# An Antibody Fv on the Icd-like Host Cell Division Inhibitor

The target is the host cell division inhibitor Icd-like protein from Enterobacterales.

Target sequence: MRNHTTHPQGRDLHTQNKAIWRFLAVPVSAPDVSPIVLQVIASSEQEARDSNPGWLLFFAARLPAQEVRHGA

Starting antibody Fv, heavy and light chains, each numbered sequentially from its first residue: VH: QVQLQQPGAELVKPGASVKLSCKASGYDVTDYYINWVKQRPGQGLEWIGNIIFLFEMTNYNERFKSKATLTVDTSSSTAYMQLSSLTSDDSAVYYCARQDEDYGKLDYWGQGTLVTVSA VL: EIVMTQAAPSVPVTPGESVSISCRSSKSLRGPFGYDELYWFLQRPGQSPQLLIYRASNRFSGVPDRFSGSGSGTAFTLRISRVEAEDVGVYYCLQGRYRQKTFGAGTKLELK

In silico complex, binder last:
Amino acid sequence: MRNHTTHPQGRDLHTQNKAIWRFLAVPVSAPDVSPIVLQVIASSEQEARDSNPGWLLFFAARLPAQEVRHGA
Amino acid sequence: QVQLQQPGAELVKPGASVKLSCKASGYDVTDYYINWVKQRPGQGLEWIGNIIFLFEMTNYNERFKSKATLTVDTSSSTAYMQLSSLTSDDSAVYYCARQDEDYGKLDYWGQGTLVTVSA
Amino acid sequence: EIVMTQAAPSVPVTPGESVSISCRSSKSLRGPFGYDELYWFLQRPGQSPQLLIYRASNRFSGVPDRFSGSGSGTAFTLRISRVEAEDVGVYYCLQGRYRQKTFGAGTKLELK
């Protein structure tokens, strides 16, 4: 069920509740590297963590989701 | 035009503390580390540590953990390093450098601050 | 603790010659994405260090193509072809593979 995405019937309220989650992260395969910023769009911190099983995730920051930007 | 602006010099007395600044401009600082590097006159570069703005998470060279304290102020895009209990061994140039992509790519450097510890 | 060794403290050179500067690490610098996390810097007299080479072999923006990096794992080389007077200074390697970063002691390039 990882990365499974289905649109709800009717209104797409799922995307309205998403935020940008920023983590300090290291790969599970090499936890002794310097941590890097991993950005995940998700509805909750737990959802963001669950969608990234190959990473050890430290610290979380929630930021507003970016809106789609139209060019000039 | 990424820039890191440091004061040119600080004259301080033994036993005092000093807080060195590194003001970043030309980019969004939140996801970047600032690294601090010491260079004594005529000597090589020593890595002191780094700090990432958003999380204020630090990594220190073990040799500097009791000497240096790294902080940031995201609202002013400024990184700070406080050096405590100054001795003549602390007289050096101190550089700040931006770390691109969270590894060792120190792509932009400040001009350095010359700290002189003198009675 | 990772030890970075630049065995030559200085290298004399005549303008127009090619030179190589070596750097060795006590542990592999290969990162989890298959890159060697070895970086080269030049510090010209009276100046801040500047990045030359990132991830062992990639020239940073604006660096002349006479600078090239090579090596992998624990042994790395910076080559400078057709040395110019402006290349005088101290060359440092830096490992970025681990949380505590480490500079080599530096190799000074001097004109004969």

Every structure and every effect on binding described here is computed; none has been measured at the bench.

## The first light-chain loop

The first candidate makes two changes side by side in the first light-chain loop, light-chain p.Pro32Thr and light-chain p.Phe33Tyr. In the starting design, which serves as the first working design, Pro32 packs against the target's Pro27, Ala30 and Val33, while Phe33 packs against its Pro27 and Trp55. Within the binding region of the binder, this pair is predicted to strongly disfavor binding to the target. The model settles on no trustworthy placement for the candidate, so its new contacts cannot be read. Both new side chains bring a hydroxyl group to a largely nonpolar patch, which may be part of the cost. The working design stays as it was.

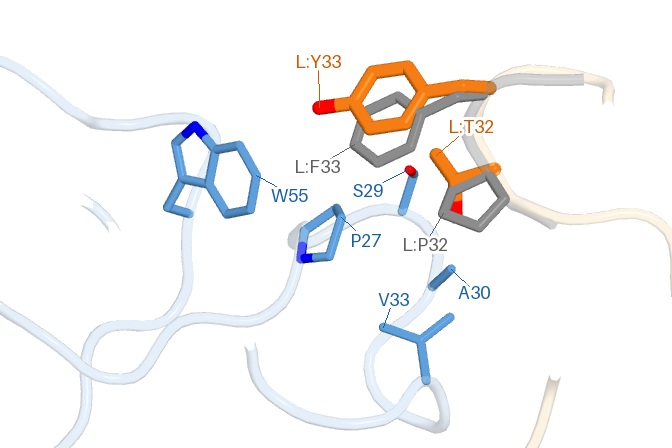
Light-chain p.Pro32Thr and p.Phe33Tyr, with the candidate laid onto the earlier design's pose, near target Pro27, Ser29, Ala30, Val33 and Trp55; old side chains are gray, new ones orange and target residues blue. Throughout, dashed lines are the polar contacts of just the one model drawn; some don't hold up in repeat predictions, and the text doesn't count them.

## The second and third heavy-chain loops

The next candidate combines heavy-chain p.Leu54Arg, in the second loop, with heavy-chain p.Asp102Phe, in the third. Leu54 packs against the target's Arg22 and Ala61; Asp102 has no steady contact with the target. If the two changes are introduced, the predicted verdict for binding is improvement, and the candidate becomes the working design. The side chain of Arg54 now hydrogen-bonds to the backbone of the target's Ala60 and packs against that residue, and Phe102 packs against Val37. The whole pose shifts: heavy-chain Phe55 gains Phe58 and light-chain Phe33 gains Ile36, while heavy-chain Tyr33 loses its hydrogen bond to the backbone of Pro35. A likely contribution is that an aromatic ring suits nonpolar Val37 better than a charged aspartate does, but the two changes are not separated.

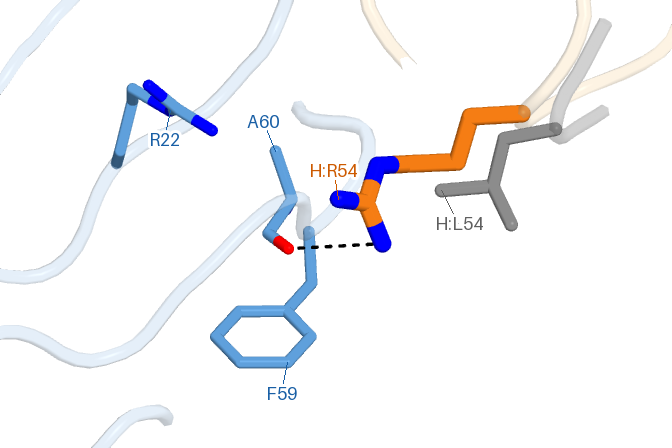
Heavy-chain p.Leu54Arg, with the old binder laid onto the new pose, near target Arg22, Phe59 and Ala60.

## The first and third light-chain loops

Here the changes are light-chain p.Pro32Tyr, in the first loop, and light-chain p.Arg97Met, in the third. In the shifted pose Pro32 only grazes the target's Ile36. Arg97 packs against Val33, and its backbone forms hydrogen bonds with Ser34. The double mutant should, by prediction, bind the target more avidly than the working design, and it takes that role. Tyr32 packs against both Ile36 and Trp55, whereas Met97 keeps the contacts that Arg97 had. Light-chain Arg99 loses a hydrogen bond to the backbone of Val33. The larger, aromatic side chain at position 32 plausibly helps by covering more of the nonpolar surface, though the share owed to Met97 is unknown.

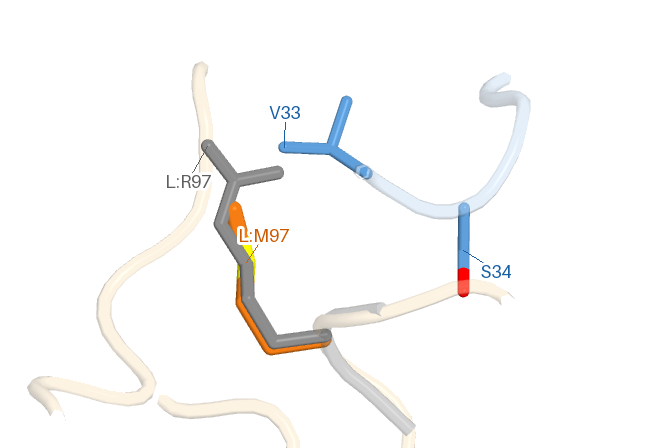
Light-chain p.Arg97Met beside target Val33 and Ser34.

## Light-chain position 98 and its heavy-chain partners

A further candidate pairs heavy-chain p.Asp31Ile, in the first heavy-chain loop, with light-chain p.Tyr98Gln, in the third light-chain loop. Asp31 has only a marginal contact with the target's Ala60. Tyr98 does more: it packs against Asp32 and Val33, and its backbone hydrogen-bonds to Ser34. Together the changes are predicted to make binding much weaker, and the working design is kept. No reliable pose emerges, so the contacts cannot say why; loss of the aromatic ring at position 98 is one possible reason.

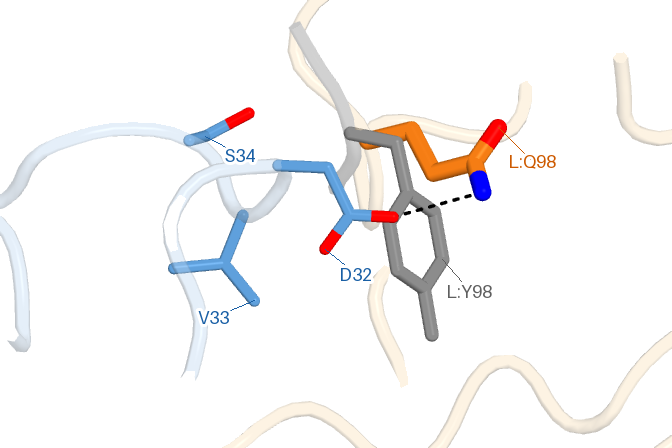
Light-chain p.Tyr98Gln beside target Asp32, Val33 and Ser34.

Attention moves to heavy-chain p.Tyr33Asp and light-chain p.Tyr32Asn. Tyr33 lies in the first heavy-chain loop and makes slight contact with the target's Leu24 and Pro35; light-chain Tyr32 packs against Ile36 and Trp55. Binding after this pair of changes is predicted to be weaker, so neither is carried forward. Asp33 finds no steady contact, and Asn32 keeps Trp55 but loses Ile36. The pose shifts too: heavy-chain Phe102 reaches Asn3, and light-chain Phe33 gains His4 and Trp55 while losing Leu38. Asparagine is smaller and more polar than tyrosine, which may explain its poorer cover of the nonpolar patch.

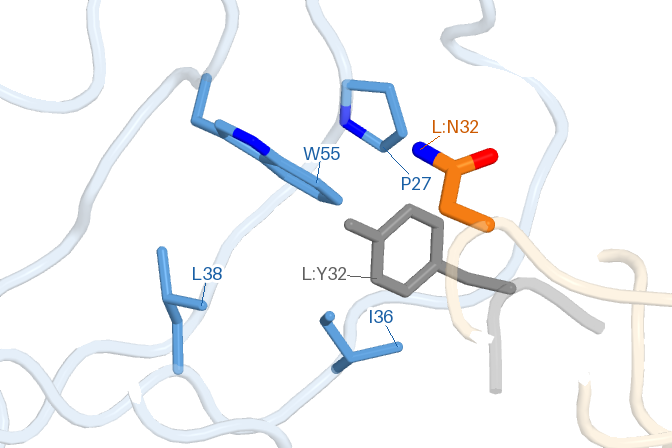
Light-chain p.Tyr32Asn near target Pro27, Ile36, Leu38 and Trp55.

Another candidate carries heavy-chain p.Phe102Val and light-chain p.Tyr98Asn. Phe102 packs against the target's Val37 and Gln39, and Tyr98 holds the same contacts with Asp32, Val33 and Ser34 as before. Within the binding region, these changes are predicted to disfavor binding to the target by a wide margin, and the working design stands. The candidate has no dependable modelled pose. Both replacements give up an aromatic ring, a plausible reason, but the result cannot be assigned to either one.

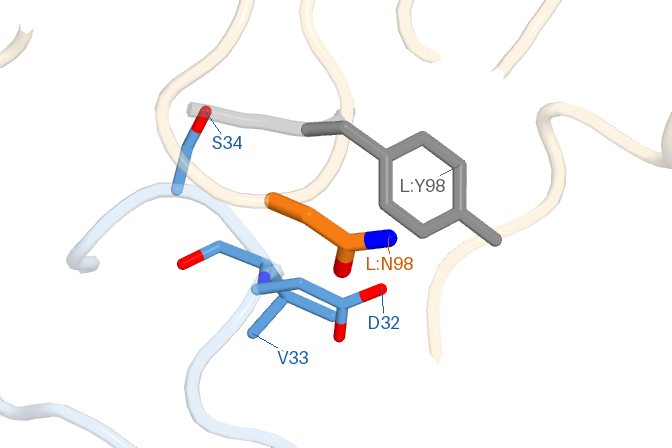
Light-chain p.Tyr98Asn, with the candidate laid onto the earlier design's pose, beside target Asp32, Val33 and Ser34.

## The heavy-chain loops against the strands

Heavy-chain p.Arg54Tyr and heavy-chain p.Phe102Met come next. Arg54 hydrogen-bonds through its side chain to the backbone of the target's Ala60 and packs there; Phe102 rests on Val37 and Gln39. If both changes are introduced, the predicted verdict is impairment, and the working design remains in place. Tyr54 makes only slight contact with Phe59, Met102 keeps Val37 but not Gln39, and heavy-chain Met57 no longer packs against Leu24. The lost contact with Ala60 probably matters, though both positions are weakened at once.

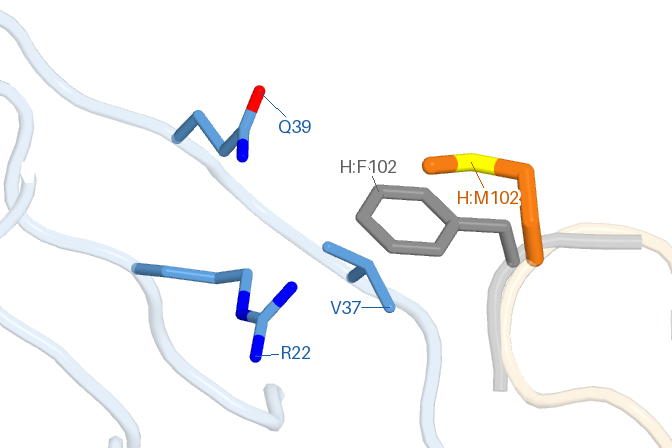
Heavy-chain p.Phe102Met near target Arg22, Val37 and Gln39.

Two changes within the second heavy-chain loop follow, p.Ile52Thr and p.Met57Glu. Ile52 just touches the target's Leu24, while Met57 packs against Leu24 and Pro35. This mutant should, by prediction, bind the target far less avidly than the working design, which is retained. The model offers no pose firm enough to interpret. Glutamate would set a negative charge against nonpolar residues, a likely penalty, but the threonine was not tested apart from it.

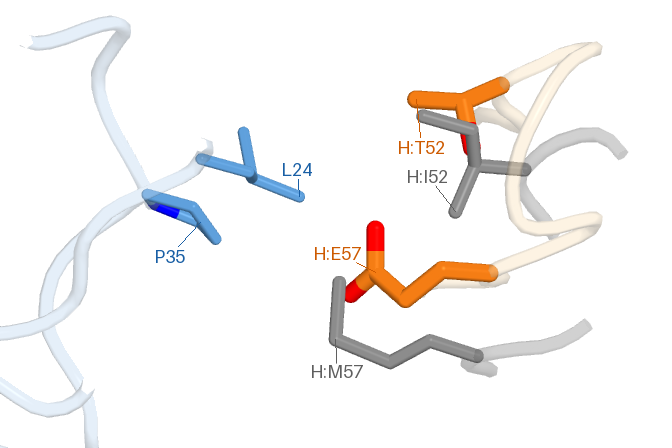
Heavy-chain p.Met57Glu and p.Ile52Thr near target Leu24 and Pro35.

The following candidate joins heavy-chain p.Asp31Ser to heavy-chain p.Arg54Leu. Asp31 has its marginal contact with the target's Ala60, the same residue that Arg54 holds by packing and by a side-chain hydrogen bond to its backbone. The pair is predicted to make binding weaker, and the working design is unchanged. Ser31 has no steady contact. Leu54 still packs against Ala60 but, being nonpolar, cannot replace the hydrogen bond, which may account for some of the loss. One of the backbone hydrogen bonds from light-chain Met97 to Ser34 also disappears.

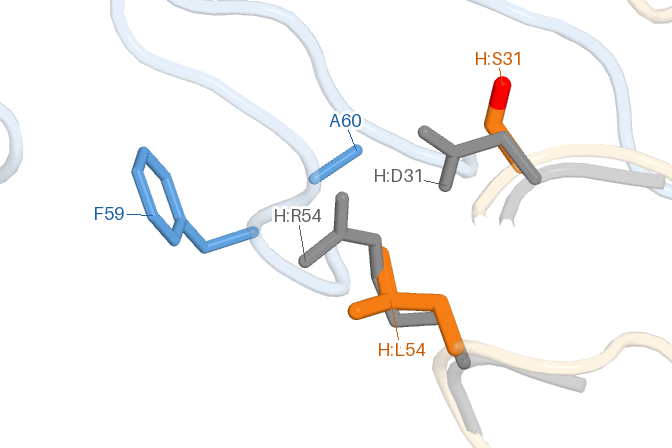
Heavy-chain p.Arg54Leu and p.Asp31Ser near target Phe59 and Ala60.

In the next candidate the changes are heavy-chain p.Arg54Val and heavy-chain p.Phe102Leu. The old residues make the contacts already described, Arg54 with the target's Ala60 and Phe102 with Val37 and Gln39. Binding after these changes is predicted to be much weaker, and neither is adopted. Val54 has no steady contact, and Leu102 keeps only Val37. Heavy-chain Met57 loses Leu24, although heavy-chain Glu101 gains it. Valine is probably too short and too nonpolar to stand in for arginine, but the leucine may share the blame.

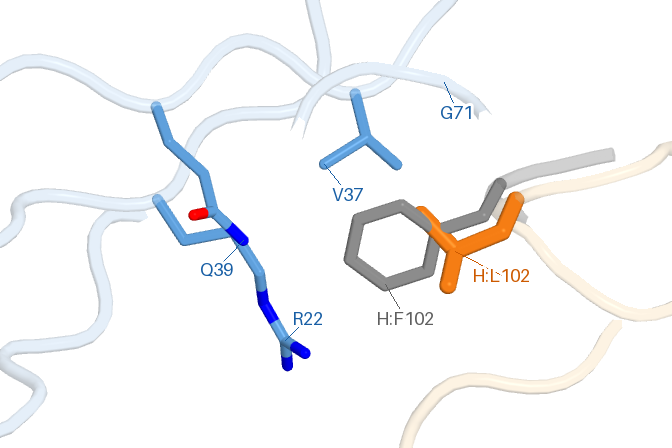
Heavy-chain p.Phe102Leu near target Arg22, Val37, Gln39 and Gly71.

## The first light-chain loop on the nonpolar patch

Light-chain p.Tyr32Asp and light-chain p.Phe33Ser alter neighboring residues. Tyr32 packs against the target's Ile36 and Trp55, and Phe33 against Ile36 and Leu38. The two changes are predicted to disfavor binding to the target, and the working design holds. Asp32 just brushes Pro27 and Trp55, while Ser33 makes no steady contact. The likely reason is that small or charged side chains replace two aromatic rings on a nonpolar surface.

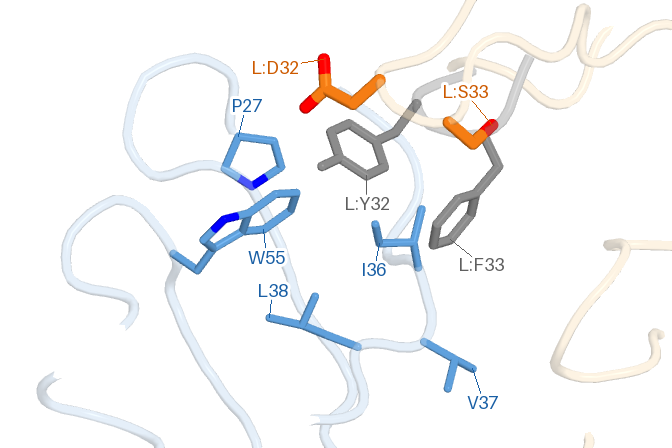
Light-chain p.Tyr32Asp and p.Phe33Ser near target Pro27, Ile36, Val37, Leu38 and Trp55.

## The third heavy-chain loop and its neighbors

A candidate with heavy-chain p.Tyr33Leu and heavy-chain p.Phe102Tyr changes one slight contact and one firm one. Tyr33 lightly touches the target's Leu24 and Pro35; Phe102 packs against Val37 and Gln39. If these changes are introduced, the predicted verdict is severe impairment, and the working design is kept. Leu33 has no steady contact, and Tyr102 retains only Val37. Nearby, heavy-chain Glu101 trades its salt bridge with Arg22 and its packing on Val37 for contact with Leu24, and Met57 loses Leu24. These contacts do not settle which change costs more.

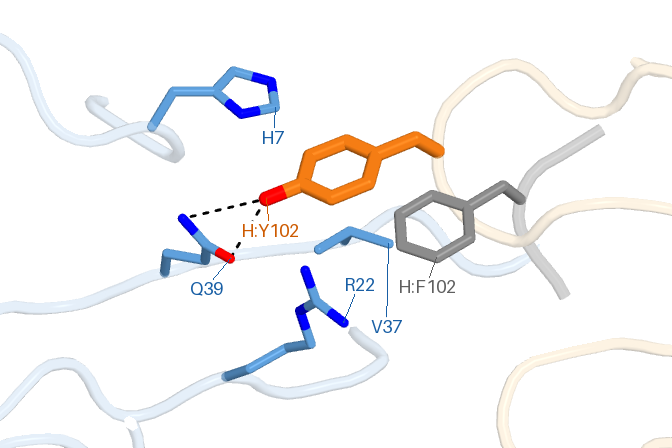
Heavy-chain p.Phe102Tyr near target His7, Arg22, Val37 and Gln39.

Heavy-chain p.Glu101Tyr is then tried with light-chain p.Gly96Gln. Glu101 forms a salt bridge with the target's Arg22 and packs against Val37; the backbone of Gly96 hydrogen-bonds to Ser34. The double mutant should, by prediction, bind the target far less avidly than the working design, which remains. With no trustworthy pose, the cause stays open. Glutamine adds bulk where glycine has no side chain, so crowding is possible.

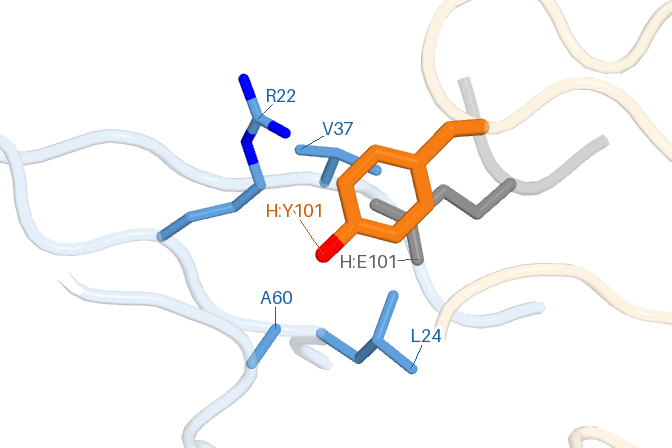
Heavy-chain p.Glu101Tyr near target Arg22, Leu24, Val37 and Ala60.

Heavy-chain p.Tyr33Phe and heavy-chain p.Glu101Ile form another pair. Tyr33 again makes slight contact with the target's Leu24 and Pro35, and Glu101 has its salt bridge with Arg22 and its packing on Val37. The changes are predicted to make binding stronger, and both enter the working design. Phe33 still touches Leu24 only lightly. Ile101 gives up the salt bridge but packs against Leu24 and Val37, a nonpolar match that probably helps. Light-chain Arg99 regains a hydrogen bond to the backbone of Val33 and loses its packing on Pro35.

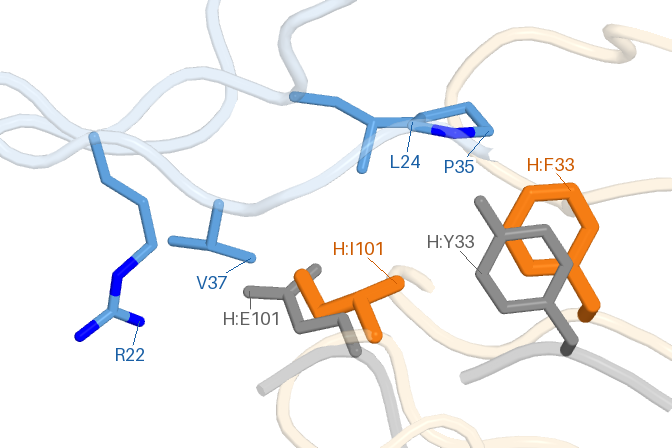
Heavy-chain p.Glu101Ile and p.Tyr33Phe near target Arg22, Leu24, Pro35 and Val37.

Heavy-chain p.Phe102Ala and light-chain p.Tyr98Ala trim two aromatic residues together. Phe102 now packs against the target's Arg22 and Val37, while Tyr98 packs against Asp32 and Val33 and hydrogen-bonds to Ser34 through its backbone. Binding after these changes is predicted to be much weaker, and the working design stays. Ala102 barely reaches Val37. Ala98 keeps the backbone hydrogen bond but loses the packing, and light-chain Arg99 loses its bond to the backbone of Val33. Alanine is probably too small to fill either place.

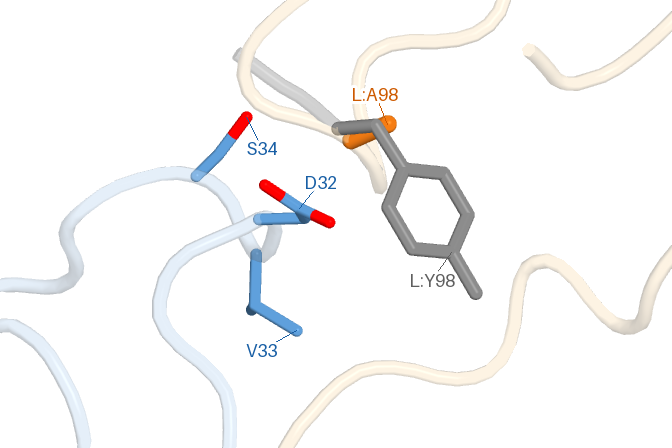
Light-chain p.Tyr98Ala beside target Asp32, Val33 and Ser34.

## The assembled interface

The best design overall is the working design that gained heavy-chain Phe33 and Ile101. It also carries heavy-chain Arg54 and Phe102 and light-chain Tyr32 and Met97. It is predicted to bind far better than the starting design, with a confidently modelled interface.

Best design, heavy and light chains: VH: QVQLQQPGAELVKPGASVKLSCKASGYDVTDYFINWVKQRPGQGLEWIGNIIFRFEMTNYNERFKSKATLTVDTSSSTAYMQLSSLTSDDSAVYYCARQDIFYGKLDYWGQGTLVTVSA VL: EIVMTQAAPSVPVTPGESVSISCRSSKSLRGYFGYDELYWFLQRPGQSPQLLIYRASNRFSGVPDRFSGSGSGTAFTLRISRVEAEDVGVYYCLQGMYRQKTFGAGTKLELK

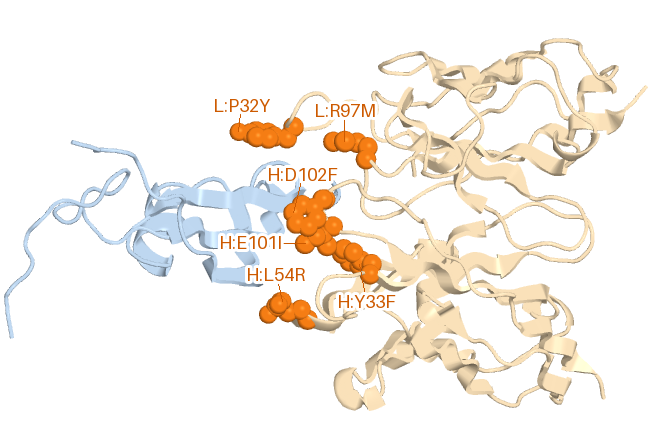
The whole final complex, with the target in pale blue, the binder in pale orange and the side chains that differ from the start as orange spheres.

## What this target wants from a binder

The predictions favor nonpolar side chains from the heavy chain over the target's Leu24 and Val37. Phe102 is the steadiest example: valine, methionine, leucine, tyrosine and alanine all appear in weaker candidates, though always beside a second change. Ile101 suits the same surface, while tyrosine there fails in a pair. Met57 also packs on this side, and glutamate in its place looks unwise.

At heavy-chain position 54, arginine is favored for its hydrogen bond to the backbone of Ala60; tyrosine, leucine and valine all accompany losses. Heavy-chain positions 31 and 33 touch the target lightly, so their own effects remain uncertain.

From the light chain, the predictions favor aromatic residues at 32 and 33, over Ile36, Leu38 and Trp55. Small, polar or charged replacements accompany losses, and even tyrosine at 33 appears in a much weaker pair. Tyr98 should also stay aromatic, over Asp32 and Val33: glutamine, asparagine and alanine each coincide with a large loss. Gly96 and Met97 meet Ser34 through their backbones, so added bulk at 96 is a risk. Arg99 reaches the backbones of Pro31 and Val33 and is best left alone, although no change there was tested.